# Reading mutations in a nanobody designed against glutaredoxin

The starting design is a nanobody (VHH) modelled across helices and neighbouring loops of a glutaredoxin from Alphaproteobacteria. Nothing here is measured: every structure and outcome is a computed prediction.

Target sequence: MTDIKTAIKDLITTNDVVVYMRGTPNAPRCGFSATVVEIMKRVGAPYTAVNADENHDHWEALAEINDWPTMPQIFVKGEFIGGCDILREMYQSGELEQLLHDKGVTHTHGGHDHGHGGGCCGGH

Starting nanobody: QVQLVESGGGLVQPGGSLRLSCAASGFTFSESLMNWVRQPPGKGLEWVSDIWPRDGFTTYVDSVEGRFTIIRDNDKKMVYLQMTSLKTEDTAVYYCAKDNGGPGEDPFVHEGQGTQVTVSS

In silico complex, binder last:
Amino acid sequence: MTDIKTAIKDLITTNDVVVYMRGTPNAPRCGFSATVVEIMKRVGAPYTAVNADENHDHWEALAEINDWPTMPQIFVKGEFIGGCDILREMYQSGELEQLLHDKGVTHTHGGHDHGHGGGCCGGH
Amino acid sequence: QVQLVESGGGLVQPGGSLRLSCAASGFTFSESLMNWVRQPPGKGLEWVSDIWPRDGFTTYVDSVEGRFTIIRDNDKKMVYLQMTSLKTEDTAVYYCAKDNGGPGEDPFVHEGQGTQVTVSS
Repeated sequence: MTDIKTAIKDLITTNDVVVYMRGTPNAPRCGFSATVVEIMKRVGAPYTAVNADENHDHWEALAEINDWPTMPQIFVKGEFIGGCDILREMYQSGELEQLLHDKGVTHTHGGHDHGHGGGCCGGH
Repeated sequence: QVQLVESGGGLVQPGGSLRLSCAASGFTFSESLMNWVRQPPGKGLEWVSDIWPRDGFTTYVDSVEGRFTIIRDNDKKMVYLQMTSLKTEDTAVYYCAKDNGGPGEDPFVHEGQGTQVTVSS
């Protein structure tokens, strides 16, 4: 068993969505992590959060595995999706909700920020 | 040499309003994710809001959503926090901050003394 890489693989494959972040969802420690938390809240998708500031072995391994040295890092059904910038672009385009739908991940919204008019989703 | 200078704080009553300002220099402001963070008495830093560079996407911690508005002015290199319906739990020193993205770096870069907001009757 490889140490940290096996642990990471187990975590990201046994949970539908895993978010490695700075801080915690209730107390994010950077604006990038805070934005990811907000996006996940808006799409209504449950996720497993890992505080990278308290899991430096995960952070170092992920930086190498993904060639991605920063946090947050987001995984859906075991696949690295990217960091905050990519997730935000996918949310704004509707691609994030489509990805969650296509992979069978629970979520409660059809890909819209709650905008204007008489309520959040216009239908179903 | 990032420099961030906050101003506009003060003493207000519950329900009041304030507008905080942050003057930025020493980095490419128009390409940076900018934040407001706050430090309540005897507590650590809490993230409040951010505003993204090019498209102006904004986010807020739940407790201030609907009451606070973050605004940026790239020409003047300014970030603002318009605060309304202030509550006593909003009492804190407020800092604007630029994110660092690397391992082992401070999560938020703030170079100023911050600006005190005190909400008290």

Residues are numbered sequentially along each chain, without an antibody scheme. The binder's W52 and F57 lie on the helical surface around target T35 and R88, while binder D50 hydrogen-bonds to T35 and binder D55 forms a salt bridge with R88. Binder L33, W47, D99, P107 and F108 cover the target's P28 to A34 stretch, and binder P103 reaches target W59.

Each design is built on and compared with the template, meaning the best design so far.

## F57N/T59Q/G101T/P107Y

F57N/T59Q/G101T/P107Y underperforms the start by a wide margin in silico, with no reliable pose. In the template, F57 rests on target T35, I39, R88 and Y91, T59 on target T35 and E38, and P107 on target R29. A small polar asparagine probably covers the first patch poorly, though any of the four mutations could be responsible.

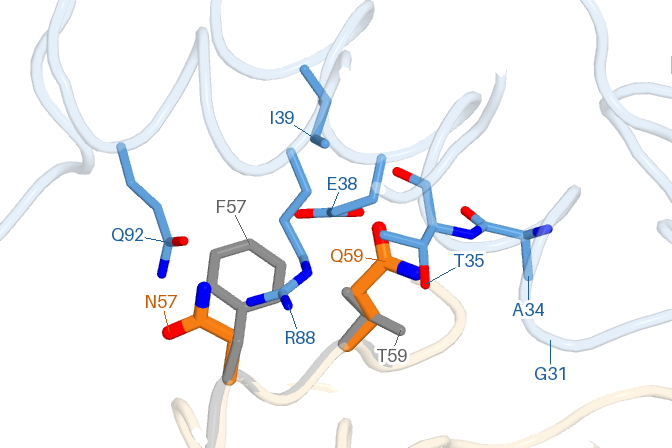
F57N and T59Q overlaid on the template's pose near target T35, E38 and I39, with old side chains gray, new ones orange and target residues blue. These views use one predicted model apiece and draw its polar contacts as dashes; the text goes by what most predictions agree on, which may be fewer bonds.

## N35Q/G101T

With N35Q/G101T, computed binding goes down. Binder N35 only grazes target G31, as G101 does target T70, and the variant cannot be placed confidently. Such light contacts do not explain the loss.

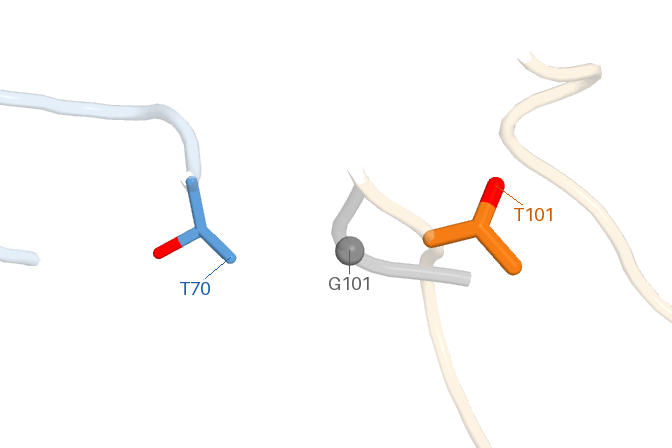
G101T beside target T70.

## F57W/G104Y

F57W/G104Y outperforms the template in silico, and both mutations carry forward. W57 keeps target I39, R88 and Y91, leaves T35 and adds R42 and Q92. Where glycine hardly reached target W59, Y104 lies against both W59 and H56. The larger aromatics plausibly bury more surface, though their contributions are not separated.

Elsewhere, binder E65 gains a salt bridge to target K41. Binder W52 leaves target D85, T59 leaves target T35, and T58 loses its backbone hydrogen bond to target R42.

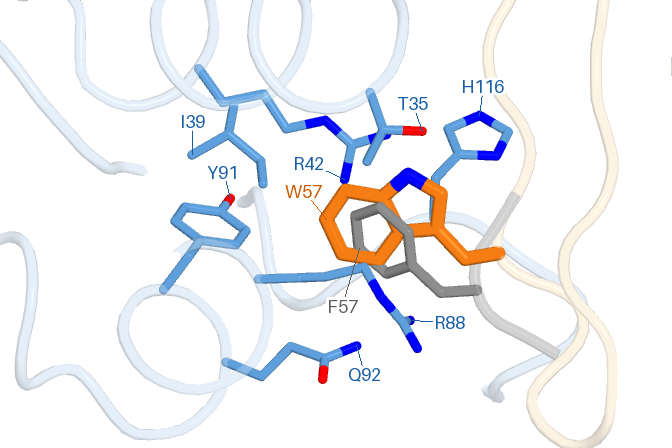
F57W among target I39, R42, R88, Y91 and Q92.

## T59Q/E105N

T59Q/E105N sends computed binding sharply down, leaving no dependable pose. The template's T59 touches target E38, and E105 makes a backbone hydrogen bond to target R22. Glutamine may be too long for its spot, or removing a negative charge near arginine may hurt.

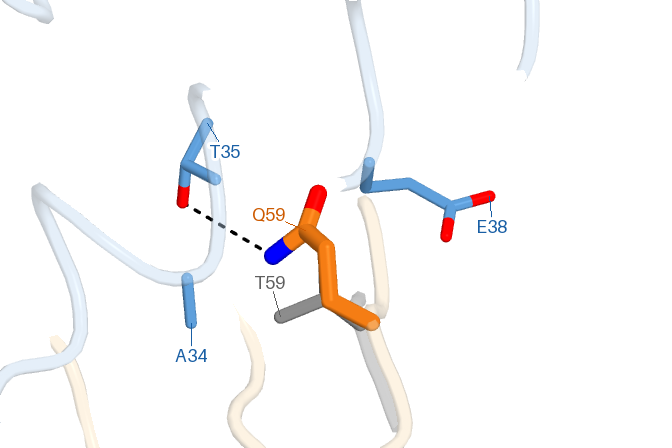
T59Q next to target A34, T35 and E38.

## G56P/F108I

G56P/F108I underperforms heavily in silico, and its placement is uncertain. G56 has no lasting target contact, but proline would restrict the backbone between binder D55 and W57. Isoleucine also replaces the ring lying on target R29 and C30, so either mutation could matter.

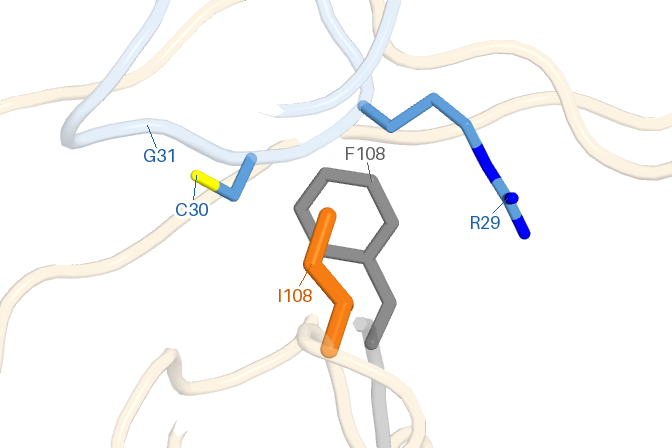
F108I by target R29, C30 and G31.

## D55W/Y104H/E105W/P107Q

For D55W/Y104H/E105W/P107Q, computed binding falls steeply and no convincing pose emerges. Tryptophan cannot reproduce D55's salt bridge to target R88. The other mutations alter Y104 on target H56 and W59, E105 at target R22, and P107 on target R22, R29 and C30. Too much changes to isolate a cause.

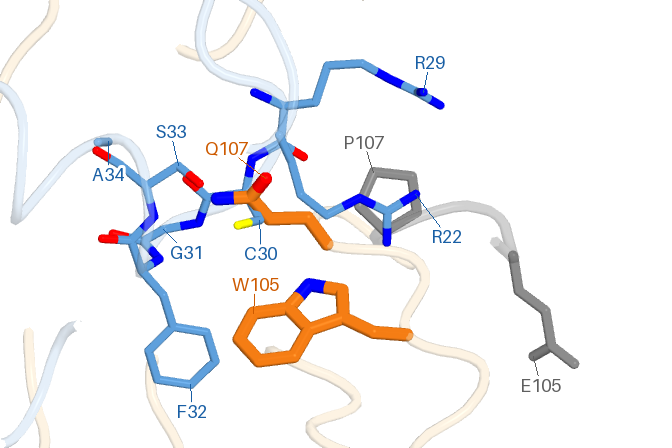
P107Q and E105W overlaid on the template's pose, near target R22, R29 and C30.

## L33I/D50F/P107G/F108Y

L33I/D50F/P107G/F108Y greatly underperforms in silico, without a trustworthy pose. Binder L33, P107 and F108 all contact the target's R29 to F32 stretch, and D50 hydrogen-bonds to target T35. Phenylalanine at 50 may crowd that area, while glycine at 107 may loosen the binder's loop.

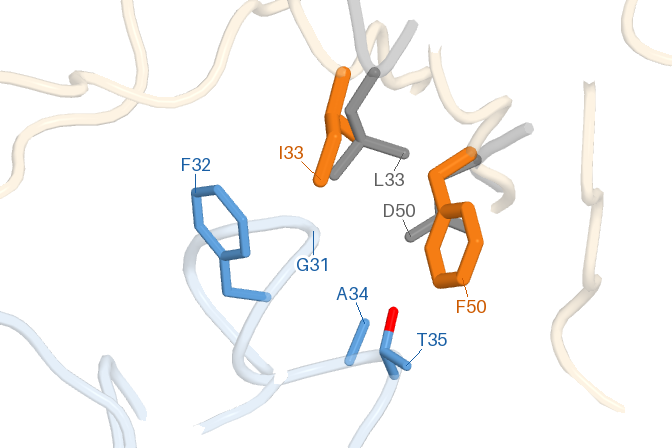
D50F and L33I facing target G31, F32, A34 and T35.

## W57F/N100S

Computed binding goes down with W57F/N100S. The restored phenylalanine regains target T35, as does binder T59, but no longer reaches target Q92. Binder position 100 makes no steady contact either way. This suggests the larger ring is useful at 57, although N100S could act indirectly.

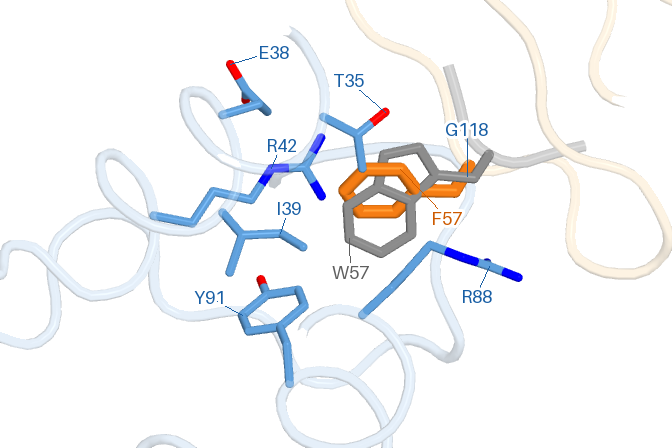
W57F with target T35, I39, R42, R88 and Y91.

## D99W/P107E

D99W/P107E brings a large drop in computed binding, and the complex has no reliable pose. D99 hydrogen-bonds to the backbone of target G31 and rests against F32, a site that probably suits a short acceptor better than a bulky indole. Glutamate also removes the proline ring from target R22, R29 and C30.

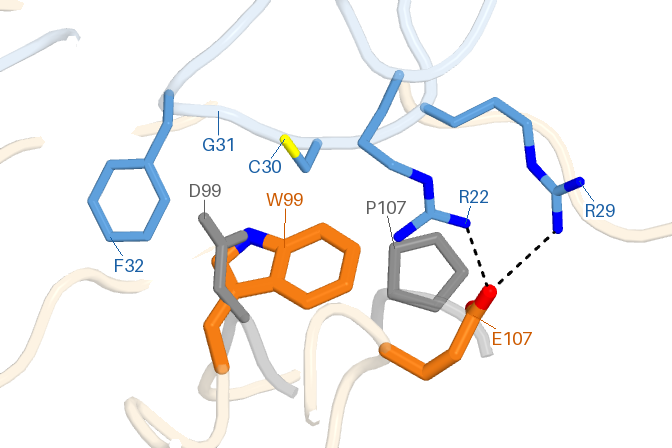
D99W and P107E near target R22, R29, G31 and F32.

## D99L/P107G

D99L/P107G also underperforms badly in silico and cannot be placed with confidence. Leucine resembles aspartate in shape, but its side chain cannot hydrogen-bond to target G31, and glycine offers target R29 little surface. Because both positions change again, their effects remain entangled.

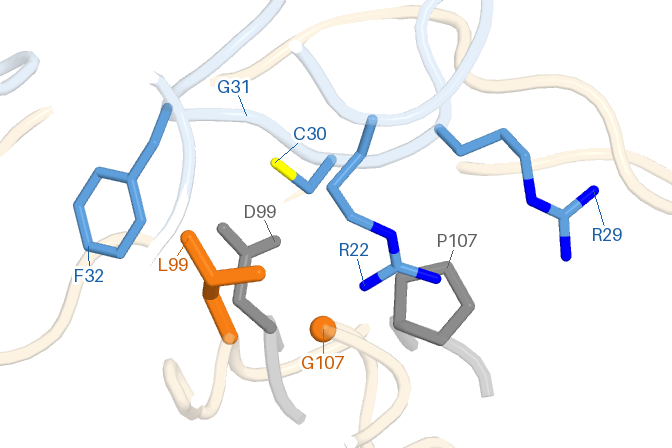
D99L and P107G alongside target R29, C30, G31 and F32.

## N35L/T58D

N35L/T58D lowers computed binding. Before and after, these binder positions only brush target G31 and R42, respectively. The cost may be indirect: binder D50 loses its hydrogen bond to target T35, and W57 trades target Q92 for T35, although W52 regains target D85.

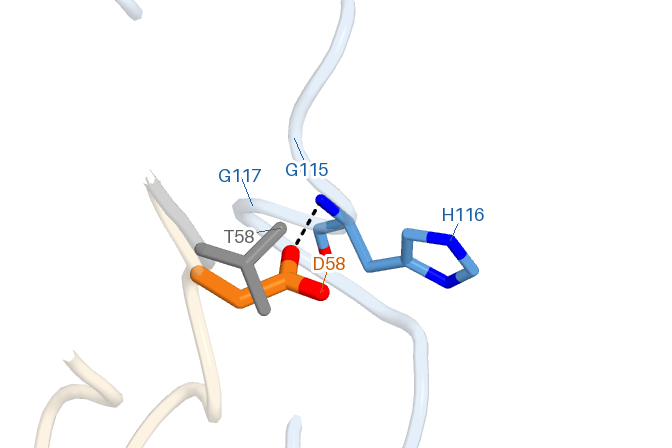
T58D with target G115, H116 and G117.

## D50T/F108L

D50T/F108L outperforms the template in silico and replaces it. T50 sits against target G31 instead of hydrogen-bonding to T35. L108 keeps target R29 but releases C30, and binder D106 gains a salt bridge to R29. Binder L33 and T59 lose target G31 and E38, respectively.

A neutral threonine may be easier to bury than aspartate, and the smaller leucine may leave room for the new charge pair.

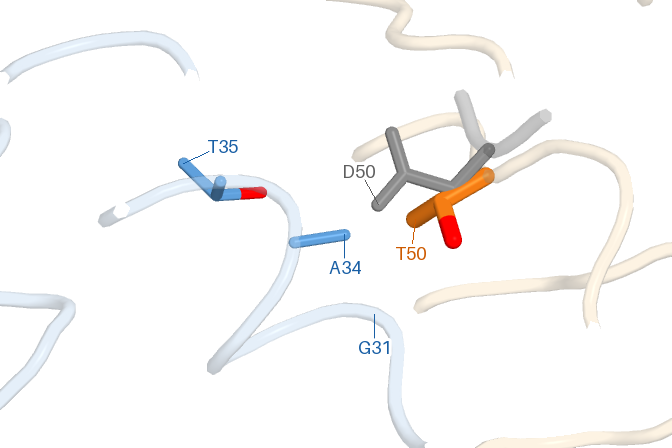
D50T opposite target G31, A34 and T35.

## W52K/W57H/P103V/D106W

With W52K/W57H/P103V/D106W, computed binding goes far down and no credible pose remains. Both tryptophans on the target's T35 and R88 surface are replaced, and lysine would bring positive charge toward R88. D106W removes the salt bridge to target R29, while P103V changes the residue on target W59 and P69. Any of these could contribute.

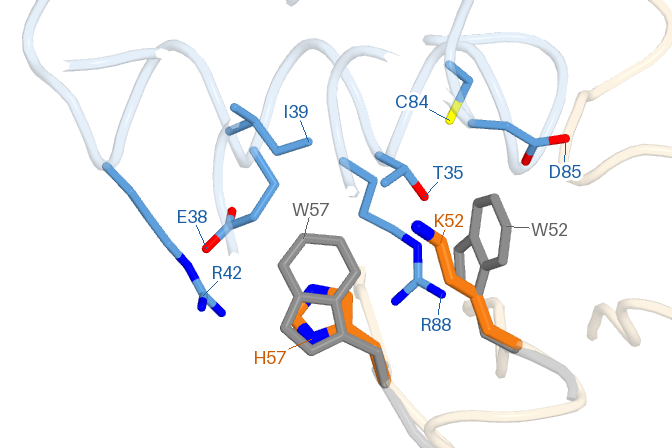
W57H and W52K overlaid on the template's pose, by target T35, I39, C84 and R88.

## T50D/T58R/Y104G/L108F

T50D/T58R/Y104G/L108F underperforms in silico. In a shifted pose, D50 recovers its hydrogen bond to target T35 and F108 regains target C30, while R58 merely skims target R42. However, Y104's packing against target H56, W59 and E60 disappears, along with D106's salt bridge to target R29. Those losses seem to outweigh the recovered contacts.

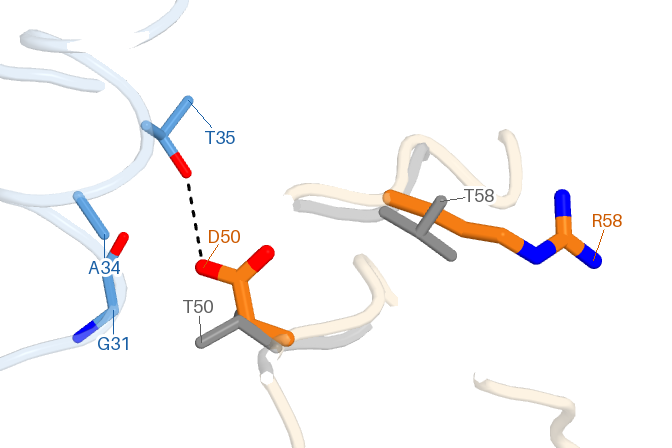
T50D and T58R with target G31, A34 and T35.

## T50D/W52Y/Y104G/L108F

T50D/W52Y/Y104G/L108F likewise takes computed binding down. The pose moves, G104 makes no steady contact, and D106 again loses target R29. Y52 still touches target T35 and R88 but gives up F32, C84 and the hydrogen bond to T35. With three reversions alongside it, tyrosine's own effect is unclear.

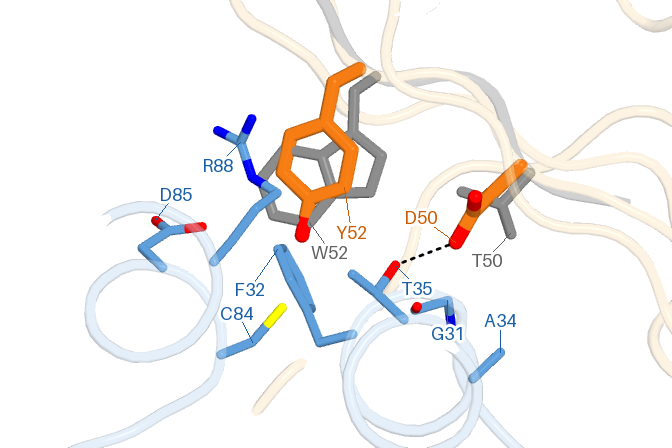
W52Y and T50D around target F32, T35, C84 and R88.

## L33A/W52H/P53Y/G101D

Computed binding goes up with L33A/W52H/P53Y/G101D, which becomes the template. H52 gives up target C84 but keeps F32, T35 and R88, now hydrogen-bonding to R88 as well as T35. Y53 packs against and hydrogen-bonds to target D85, where proline had no steady contact. A33 retains target F32, and D101 only grazes target T70.

As the pose shifts, binder W47 gains target C30 and G31, T59 hydrogen-bonds to target T35, and P103 leaves target W59. Smaller residues at 33 and 52 may let the binder settle into these polar contacts, but no single mutation can take the credit.

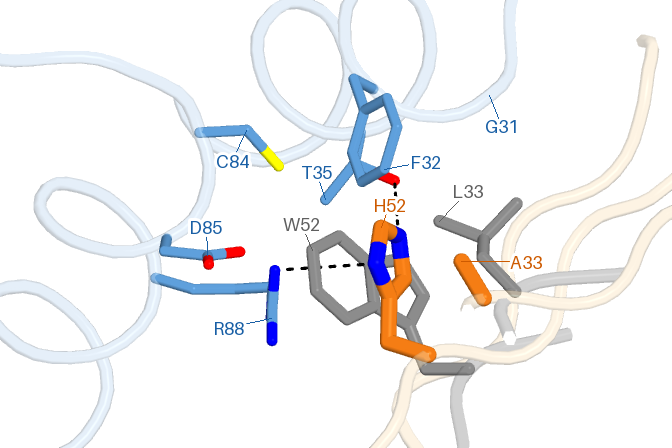
W52H and L33A near target F32, T35, D85 and R88.

## N35S/D55I

N35S/D55I strongly underperforms in silico, with no secure pose. Binder N35 scarcely meets target G31, whereas D55 forms a salt bridge with target R88 and a hydrogen bond with Q92. Isoleucine's side chain can make neither, so it is the likelier cause, though it is not tested alone.

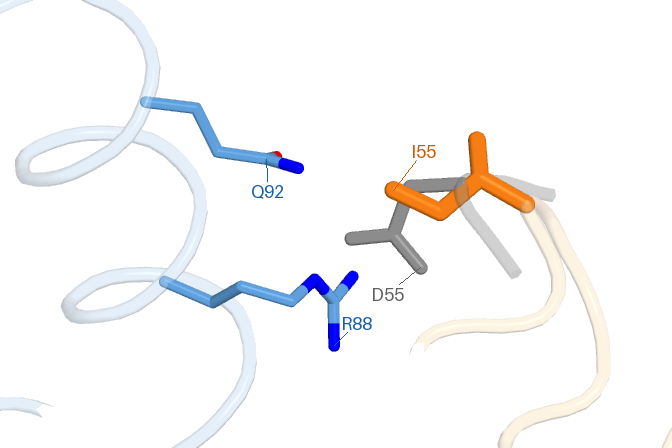
D55I beside target R88 and Q92.

## The final design

The best design carries L33A/D50T/W52H/P53Y/F57W/G101D/G104Y/F108L. It far outperforms the start in silico, and its predicted interface is moderately confident.

Final nanobody: QVQLVESGGGLVQPGGSLRLSCAASGFTFSESAMNWVRQPPGKGLEWVSTIHYRDGWTTYVDSVEGRFTIIRDNDKKMVYLQMTSLKTEDTAVYYCAKDNDGPYEDPLVHEGQGTQVTVSS

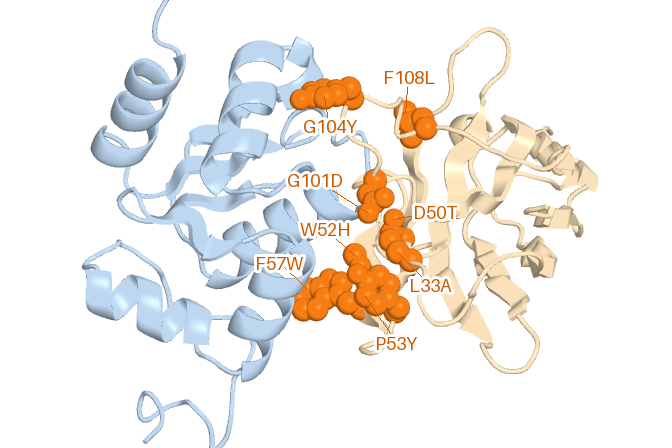
The final complex, with the target pale blue, the binder pale orange and side chains that differ from the start as orange spheres.

## What this target wants from a binder

On the target's helices, the predictions favor a large aromatic at binder 57 over target I39, R88 and Y91, and a hydrogen-bonding ring at 52 between target T35 and R88. Tyrosine at 53 suits target D85, and aspartate at 55 pairs with target R88.

Around the target's P28 to F32 stretch, they favor binder W47, small neutral residues at 33 and 50, and aspartate at 99. Binder D106, P107 and L108 give target R29 both a charge partner and nonpolar packing, while an aromatic at 104 covers target W59.

The predictions argue against hydrophobic replacements for binder D55 or D99, losing P107, glutamine at 59, and shrinking the aromatics at 57 or 104. Every design changes several residues at once, so these preferences are inferred from combinations.